Researcher: Which surface does this 82-residue minibinder cover on its target, an N-acetyltransferase domain-containing protein?

Target sequence: MKIIETERLYLRELLIDDKKELMKVLSNPESMEFYPNPFSEEKVEKWIQWNIENYKKYKHGLWAVILKEGEVFIGDCGITIQNIGDETVPEIGFHIIKEYCNRGFATEAALACKEYAFKILHYPEIFSYTAVRNIPSQKVAEKIGMRIYKYFEKYGEKQIVRVASNKVP

Starting binder: MDLLSPEEIDAFLRRHGLPPDNGFISASFQNNPEGEPAESPEAYRAIALRRLRSYAKFDPRQYAEIERDPGFRRFLALLEGR

Co-folded model of the target and the binder:
Amino acid sequence: MKIIETERLYLRELLIDDKKELMKVLSNPESMEFYPNPFSEEKVEKWIQWNIENYKKYKHGLWAVILKEGEVFIGDCGITIQNIGDETVPEIGFHIIKEYCNRGFATEAALACKEYAFKILHYPEIFSYTAVRNIPSQKVAEKIGMRIYKYFEKYGEKQIVRVASNKVP
Amino acid sequence: MDLLSPEEIDAFLRRHGLPPDNGFISASFQNNPEGEPAESPEAYRAIALRRLRSYAKFDPRQYAEIERDPGFRRFLALLEGR
Repeated sequence: MKIIETERLYLRELLIDDKKELMKVLSNPESMEFYPNPFSEEKVEKWIQWNIENYKKYKHGLWAVILKEGEVFIGDCGITIQNIGDETVPEIGFHIIKEYCNRGFATEAALACKEYAFKILHYPEIFSYTAVRNIPSQKVAEKIGMRIYKYFEKYGEKQIVRVASNKVP
Repeated sequence: MDLLSPEEIDAFLRRHGLPPDNGFISASFQNNPEGEPAESPEAYRAIALRRLRSYAKFDPRQYAEIERDPGFRRFLALLEGR
């Protein structure tokens, strides 16, 4: 069941059976460089369950990102509710398996999530944050037309927040 | 009047799917060591109130669902110190 479809990708809800594929990014120390620790297998299970509950409550969460050619699982991307300092906001997040990075897939998925947030969910604004030193993630947010909003502290380091406004509610 | 504890605030937020601290359950991220002088139960109540008001602004449809909780008005009043 496809939630979002793009030129090269489709997004679907995460399933419990996605654990091993999702571990390729969330349990990979290089992919999780900007987090205190990569995820244990148990934490990946909890992450999937958390998103399954998000789909029920909000009709969104992080979704599995599937490359249509070959039906390959390449990561997650979607919209979750996040704290950015003293604000609670809807936020686009993504994690792409290393072998599929630098091919425009994160940008393609994140842009589609932004459009979904505006056209389907009718959010007035959508946010994205990352560590200031995470230049690749910042570039994705810039490429999908987000502007700098503010900074806050998380994981013991400074985070940069970007925002896009829904021009047509 | 009894002031809300951080645990009572987090229980309400969690019941409604709102992040109680840093978004995910980030208990494995211990970046705020014991003795960090900035935070108190009063400071957390103020932050939680600002986050709730922010959420109402940025996600008004889901905020309306929270308002339907029979305990919401009491929770908000206690959070505001009323």

Modeller: Mainly the target's strands and loops at I81 to V89 and Y123 to F127, plus Y58 on a helix. The binder meets them chiefly with its second helix and the loop around P19. Every structure and outcome here is computed, not measured.

Researcher: Take the binder substitution K57->R, in helix 2, where lysine grazes target P124.

Modeller: The design ranks about level with the parent sequence, the best so far, and is not kept. Arginine forms a salt bridge with target E125, but binder H16 loses a backbone hydrogen bond, perhaps offsetting it.

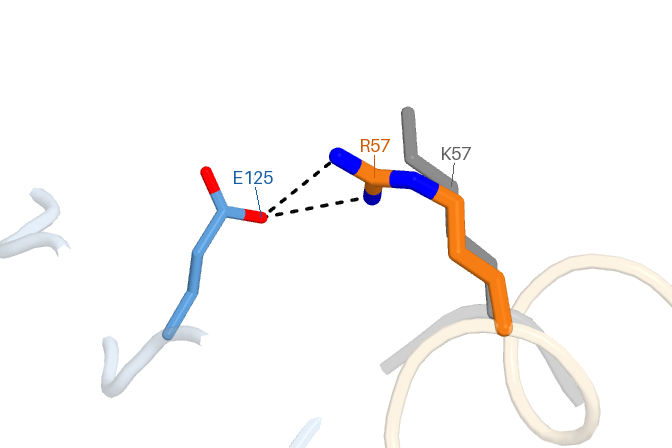
K57->R beside target E125, with the old side chain gray, the new one orange and target residues blue. Throughout, dashed lines are the polar contacts of just the one model drawn; the discussion ignores those that don't recur across predictions.

Researcher: What about N22->H with Q62->E? Loop residue N22 has no steady contact, while Q62 in helix 3 rests against target Y58.

Modeller: That is a much poorer predicted binder. The pose shifts: H22 reaches target W50, E62 has no stable partner, and binder H16 and P19 lose backbone hydrogen bonds. Either substitution could be responsible.

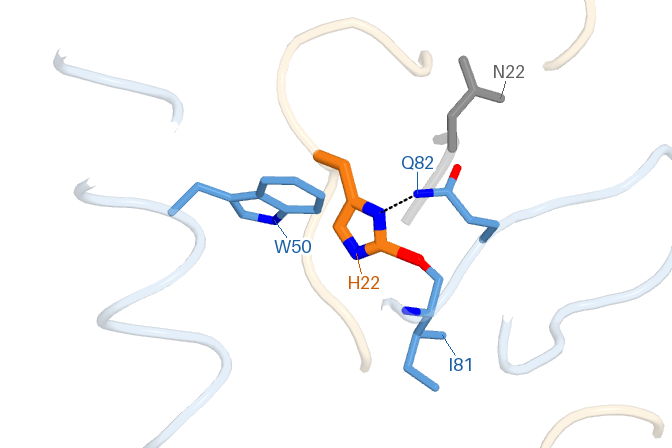
N22->H with target W50, I81 and Q82, the old binder overlaid on the new pose.

Researcher: And F58->R? This helix 2 phenylalanine lies against target V89, E125 and F127.

Modeller: It ranks far lower, with no reliable binding mode. A flexible, charged side chain probably suits that largely nonpolar patch poorly.

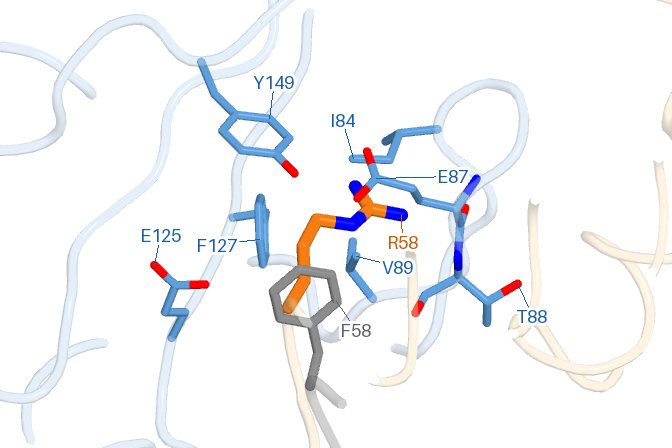
F58->R overlaid on the earlier pose, near target V89, E125 and F127.

Researcher: Suppose F58->R comes with G17->P, D21->F and R50->V. In the loop, G17's backbone hydrogen-bonds to target Y58 and D21 brushes target N83. R50, in helix 2, salt-bridges to target D86.

Modeller: The design falls far behind in the prediction and cannot be placed confidently. F58->R does that alone, so we learn little about the others.

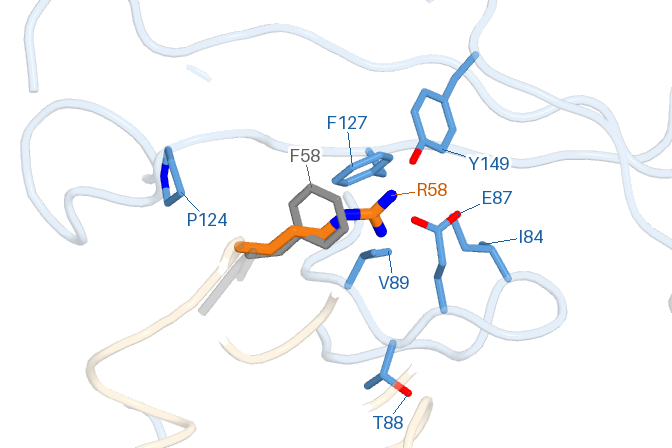
F58->R overlaid on the earlier pose, near target V89, P124 and F127.

Researcher: How do R50->K and F58->I fare at that salt bridge and nonpolar patch?

Modeller: They rank much lower, leaving the pose uncertain. Keeping charge and hydrophobicity is not enough, perhaps because reach or shape matters at one or both sites.

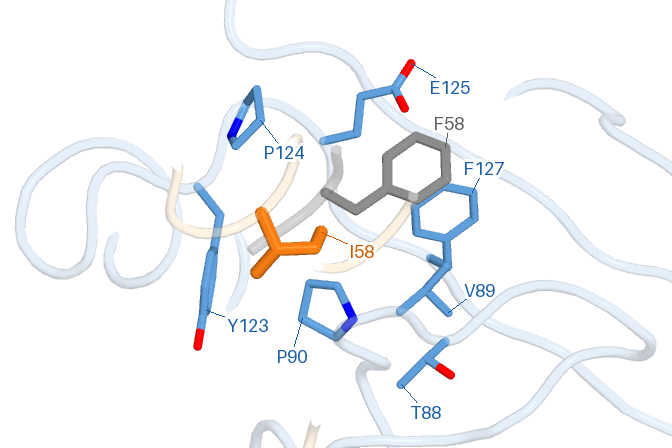
F58->I among target V89, P90, E125 and F127.

Researcher: What of F58->Y, adding a hydroxyl to the ring beside target V89, E125 and F127?

Modeller: It is a far poorer predicted binder, with no dependable pose. The hydroxyl may be hard to accommodate in this parent sequence.

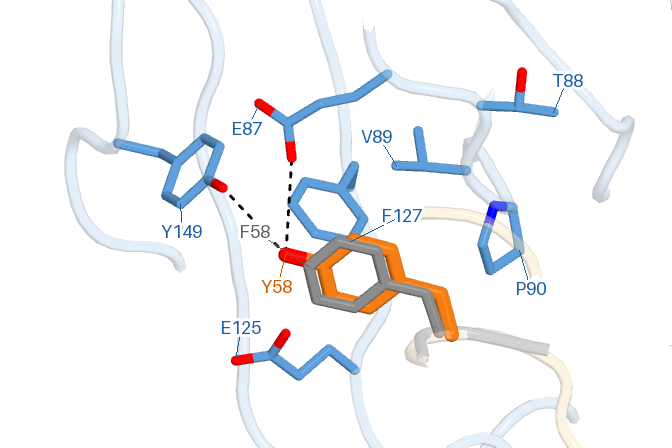
F58->Y near target V89, E125 and F127.

Researcher: Consider F24->Y, F29->L, Y55->E and D59->V. Loop residue F24 has no steady contact, and F29 skims target F39 and K43. Y55 in helix 2 lies on target I81 and T88, and D59, just beyond, hydrogen-bonds to target Y123.

Modeller: The design ranks far lower and has no trustworthy placement. A charge beside target I81 and a lost hydrogen bond are plausible costs, but neither is isolated.

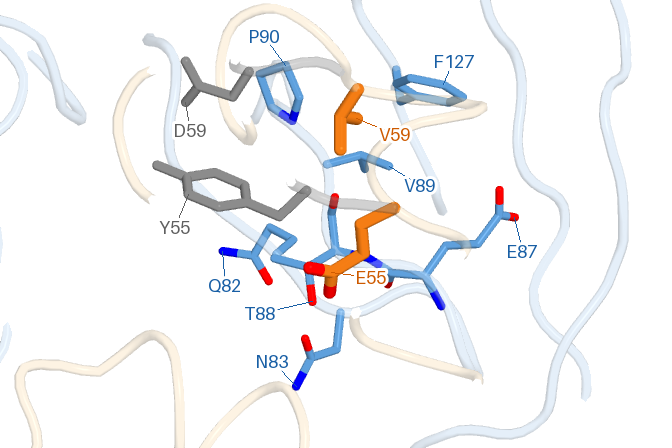
Y55->E and D59->V overlaid on the earlier pose, near target T88, V89 and P90.

Researcher: And F24->E with R50->I, changing that unengaged ring and the partner of target D86?

Modeller: They come out well behind in the prediction, without a settled pose. Isoleucine cannot form the salt bridge, though losing F24 might also disturb the binder's loop.

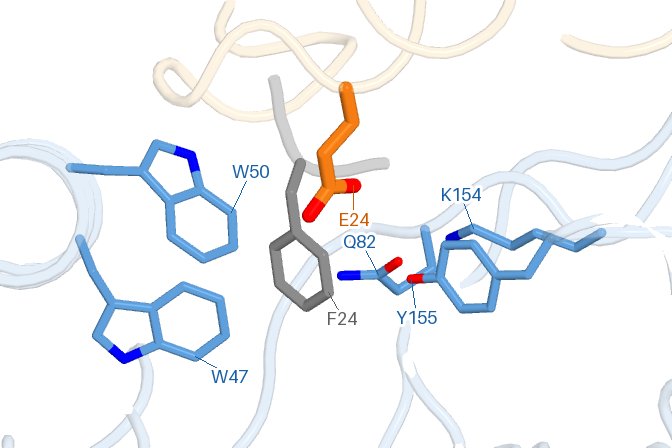
F24->E overlaid on the earlier pose, near target W47, W50 and Q82.

Researcher: What about P20->L, N31->H, S54->M and F58->H? P20 grazes target N83, and loop residue N31 has no steady contact. S54 hydrogen-bonds to target T88's backbone, one helical turn from F58 on its patch.

Modeller: The result is a much poorer predicted binder, with no clear pose. Methionine lacks serine's hydroxyl and histidine is more polar than phenylalanine, so either may contribute.

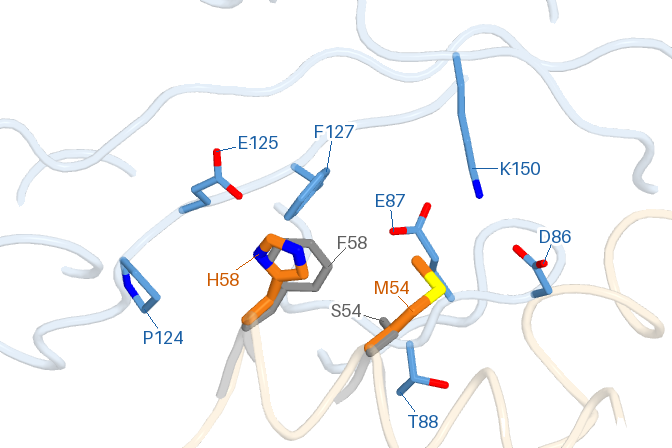
F58->H and S54->M overlaid on the earlier pose, near target E87, T88 and F127.

Researcher: Take I25->Y with Q62->V. Loop residue I25 has no regular partner, and Q62 touches target Y58.

Modeller: This design ranks higher and becomes the parent sequence. Neither new residue makes a steady contact, but the pose shifts and binder F58 gains target P90, Y123 and P124. That fuller seating may outweigh the backbone hydrogen bonds lost at binder H16 and G17.

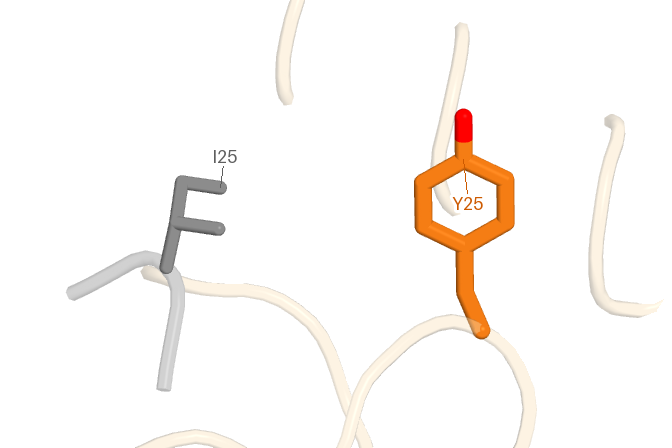
I25->Y, the old binder overlaid on the new pose, with no target residue close enough to draw.

Researcher: How about F29->Y with K57->S? F29 now lies against target K43, K46, W47 and W50, while binder K57 grazes target P124.

Modeller: The pair ranks far lower. The pose moves, S57 still just brushes target P124, and Y29 has no stable contact. Losing that aromatic packing is a likely cost, though serine may share the blame.

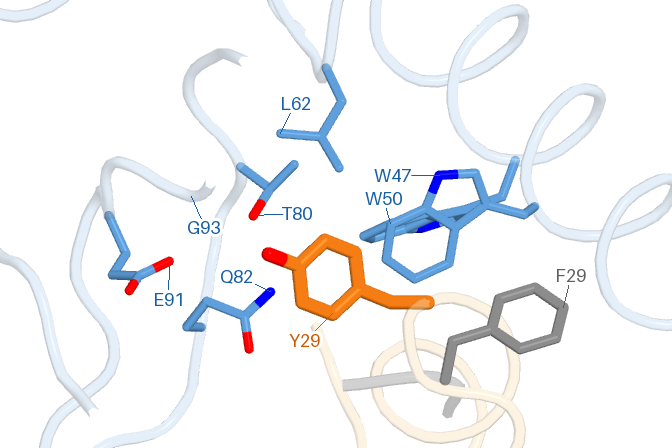
F29->Y near target W47, W50 and Q82.

Researcher: And R51->G? This helix 2 arginine contacts target N83, D86, E87 and T88, and hydrogen-bonds to the backbone at G85 and D86.

Modeller: It drops far behind in the prediction, with no reliable pose. Glycine removes the side chain spanning that acidic loop and probably loosens the helix.

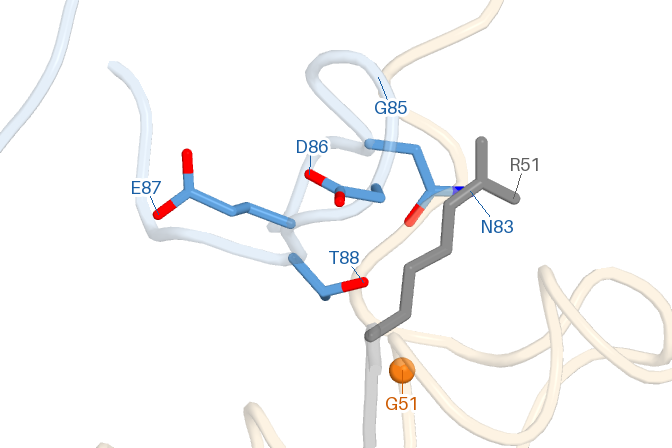
R51->G overlaid on the earlier pose, near target N83, G85 and D86.

Researcher: What of P20->G, N31->S, R50->S and F58->R? P20 touches target I81, N31 skims target N83 and K154, R50 pairs with target D86, and F58 covers its widened patch.

Modeller: That design ranks much lower and cannot be placed with confidence. Losing both ring and salt bridge is a plausible cause, though the loop changes could matter too.

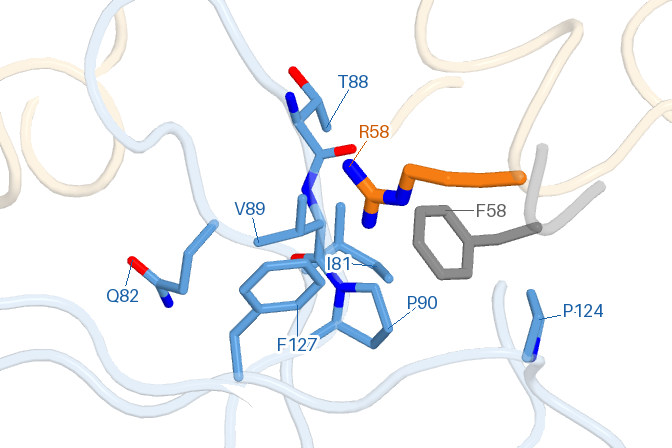
F58->R overlaid on the earlier pose, near target V89, P90 and F127.

Researcher: Consider Y55->F, where tyrosine rests on target I81 and T88.

Modeller: It is a better predicted binder and is carried forward. Phenylalanine keeps both contacts and adds target Y58, while binder G17 and P19 regain backbone hydrogen bonds in a shifted pose. Dropping the hydroxyl probably lets the ring settle into this nonpolar spot.

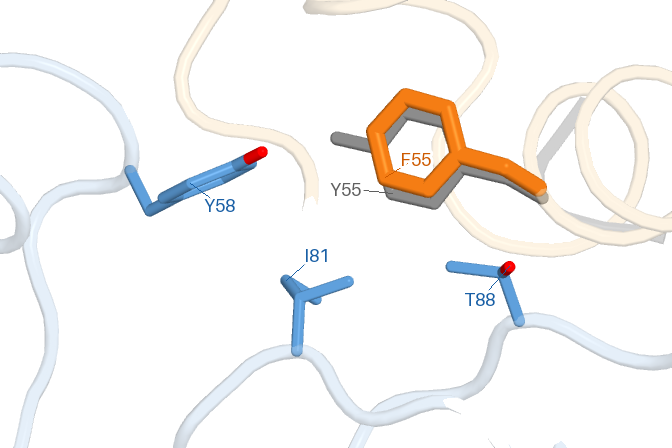
Y55->F with target Y58, I81 and T88.

Researcher: What does F58->Y do in this parent sequence, where the ring touches target V89, P90, P124, E125 and F127?

Modeller: The ranking is essentially unchanged, so phenylalanine stays. Tyrosine keeps those contacts and hydrogen-bonds to target E125, while binder Y25 and V62 lose packing. The intervening substitutions apparently make the hydroxyl tolerable.

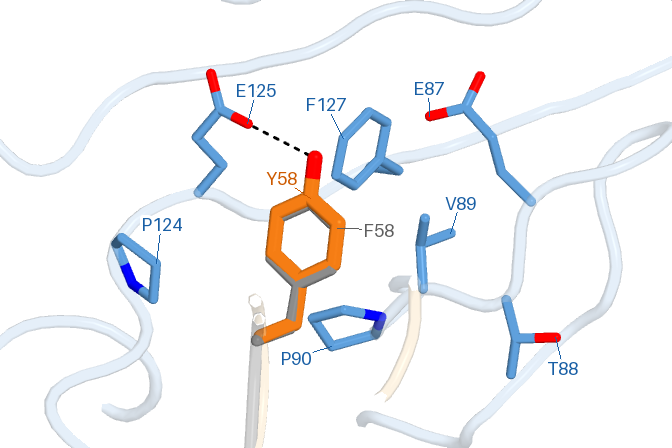
F58->Y with target V89, P90, E125 and F127.

Researcher: And S28->A, at a loop serine that only brushes target K154?

Modeller: It ranks far lower, with no dependable pose. The contacts don't explain this, although serine might help shape the binder's loop.

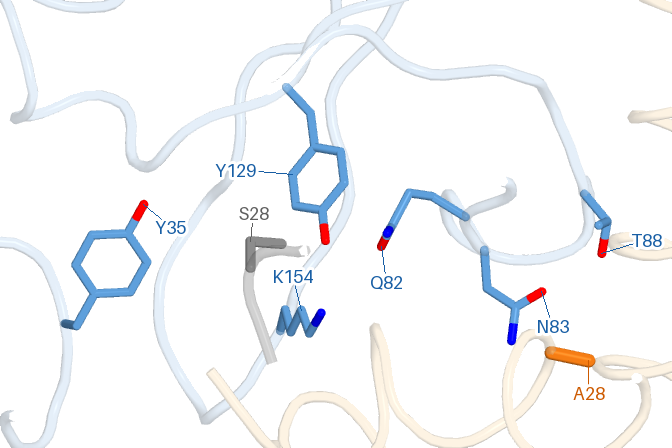
S28->A overlaid on the earlier pose, near target Q82, N83 and K154.

Researcher: Suppose F58->Y, on the same patch, joins P20->A, E36->R and D59->Q. P20's backbone hydrogen-bonds to target N83, loop residue E36 to target Y155's backbone, and D59 to target Y123.

Modeller: The design comes out ahead in the prediction and becomes the parent sequence. A20 and R36 have no steady contacts. Binder Y58 bonds to target E125 and reaches Y123, while Q59 keeps the Y123 bond and packs against target Y58. Tyrosine alone was neutral, so the gain presumably needs at least one companion substitution.

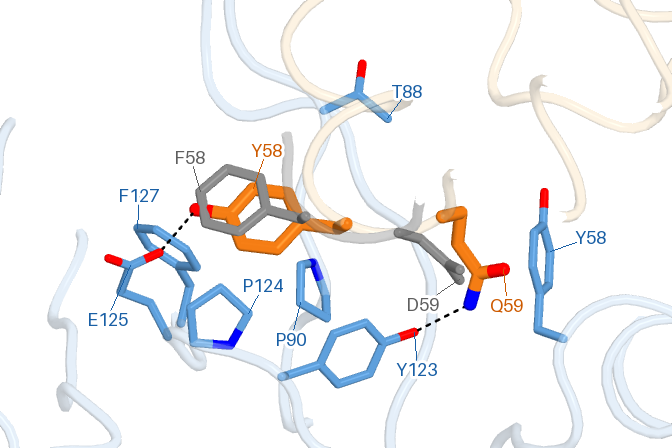
F58->Y and D59->Q with target Y58, Y123 and E125.

Researcher: What about P19->N, N31->W, R51->Q and Y58->V? P19 lies on target I81, Q82, N83 and T88, and N31 has no steady contact. R51 spans the acidic loop, and binder Y58 covers the patch around target P90.

Modeller: It is a far poorer predicted binder. In a shifted pose, Q51 keeps much of arginine's hydrogen bonding, but N19 and W31 have no stable partners and V58 hardly reaches the target. Lost packing at 19 and 58 is a likely cause.

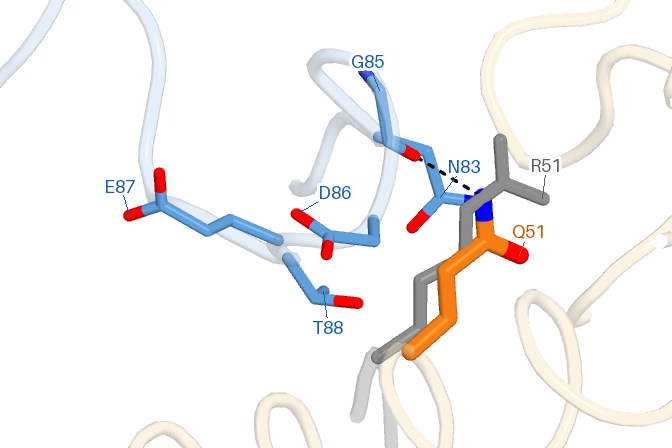
R51->Q with target N83, G85 and D86.

Researcher: Which design is best overall, and what does this target want?

Modeller: The best carries P20->A, I25->Y, E36->R, Y55->F, F58->Y, D59->Q and Q62->V. It ranks far above the start, with a confidently predicted interface.

Its sequence: MDLLSPEEIDAFLRRHGLPADNGFYSASFQNNPEGRPAESPEAYRAIALRRLRSFAKYQPRVYAEIERDPGFRRFLALLEGR

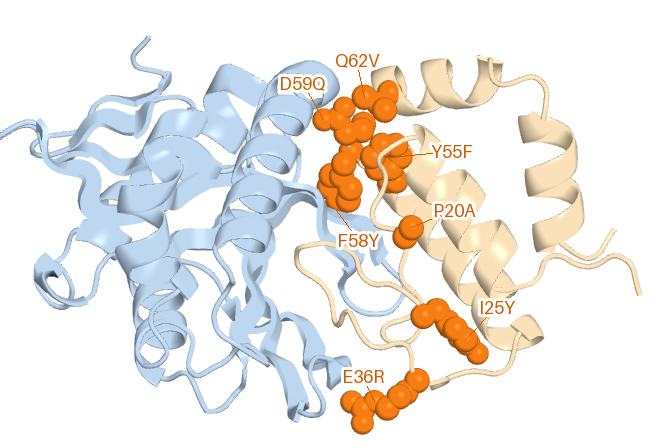
The final complex, target pale blue and binder pale orange, with side chains that differ from the start as orange spheres.

Modeller: The predictions favor binder helix 2 carrying the interface: a six-membered aromatic ring at 58 over target V89, P90 and F127, phenylalanine at 55 against target Y58 and I81, and arginine at 51 along the acidic loop. Tyrosine at 58 suits only some backgrounds.

With less direct evidence, they favor keeping R50 for target D86, S54 for target T88's backbone, a hydrogen-bonding residue at 59 for target Y123, P19 against target I81, and F29 against target W47. They disfavor arginine at 58, glycine at 51 and alanine at 28, even though that serine hardly meets the target.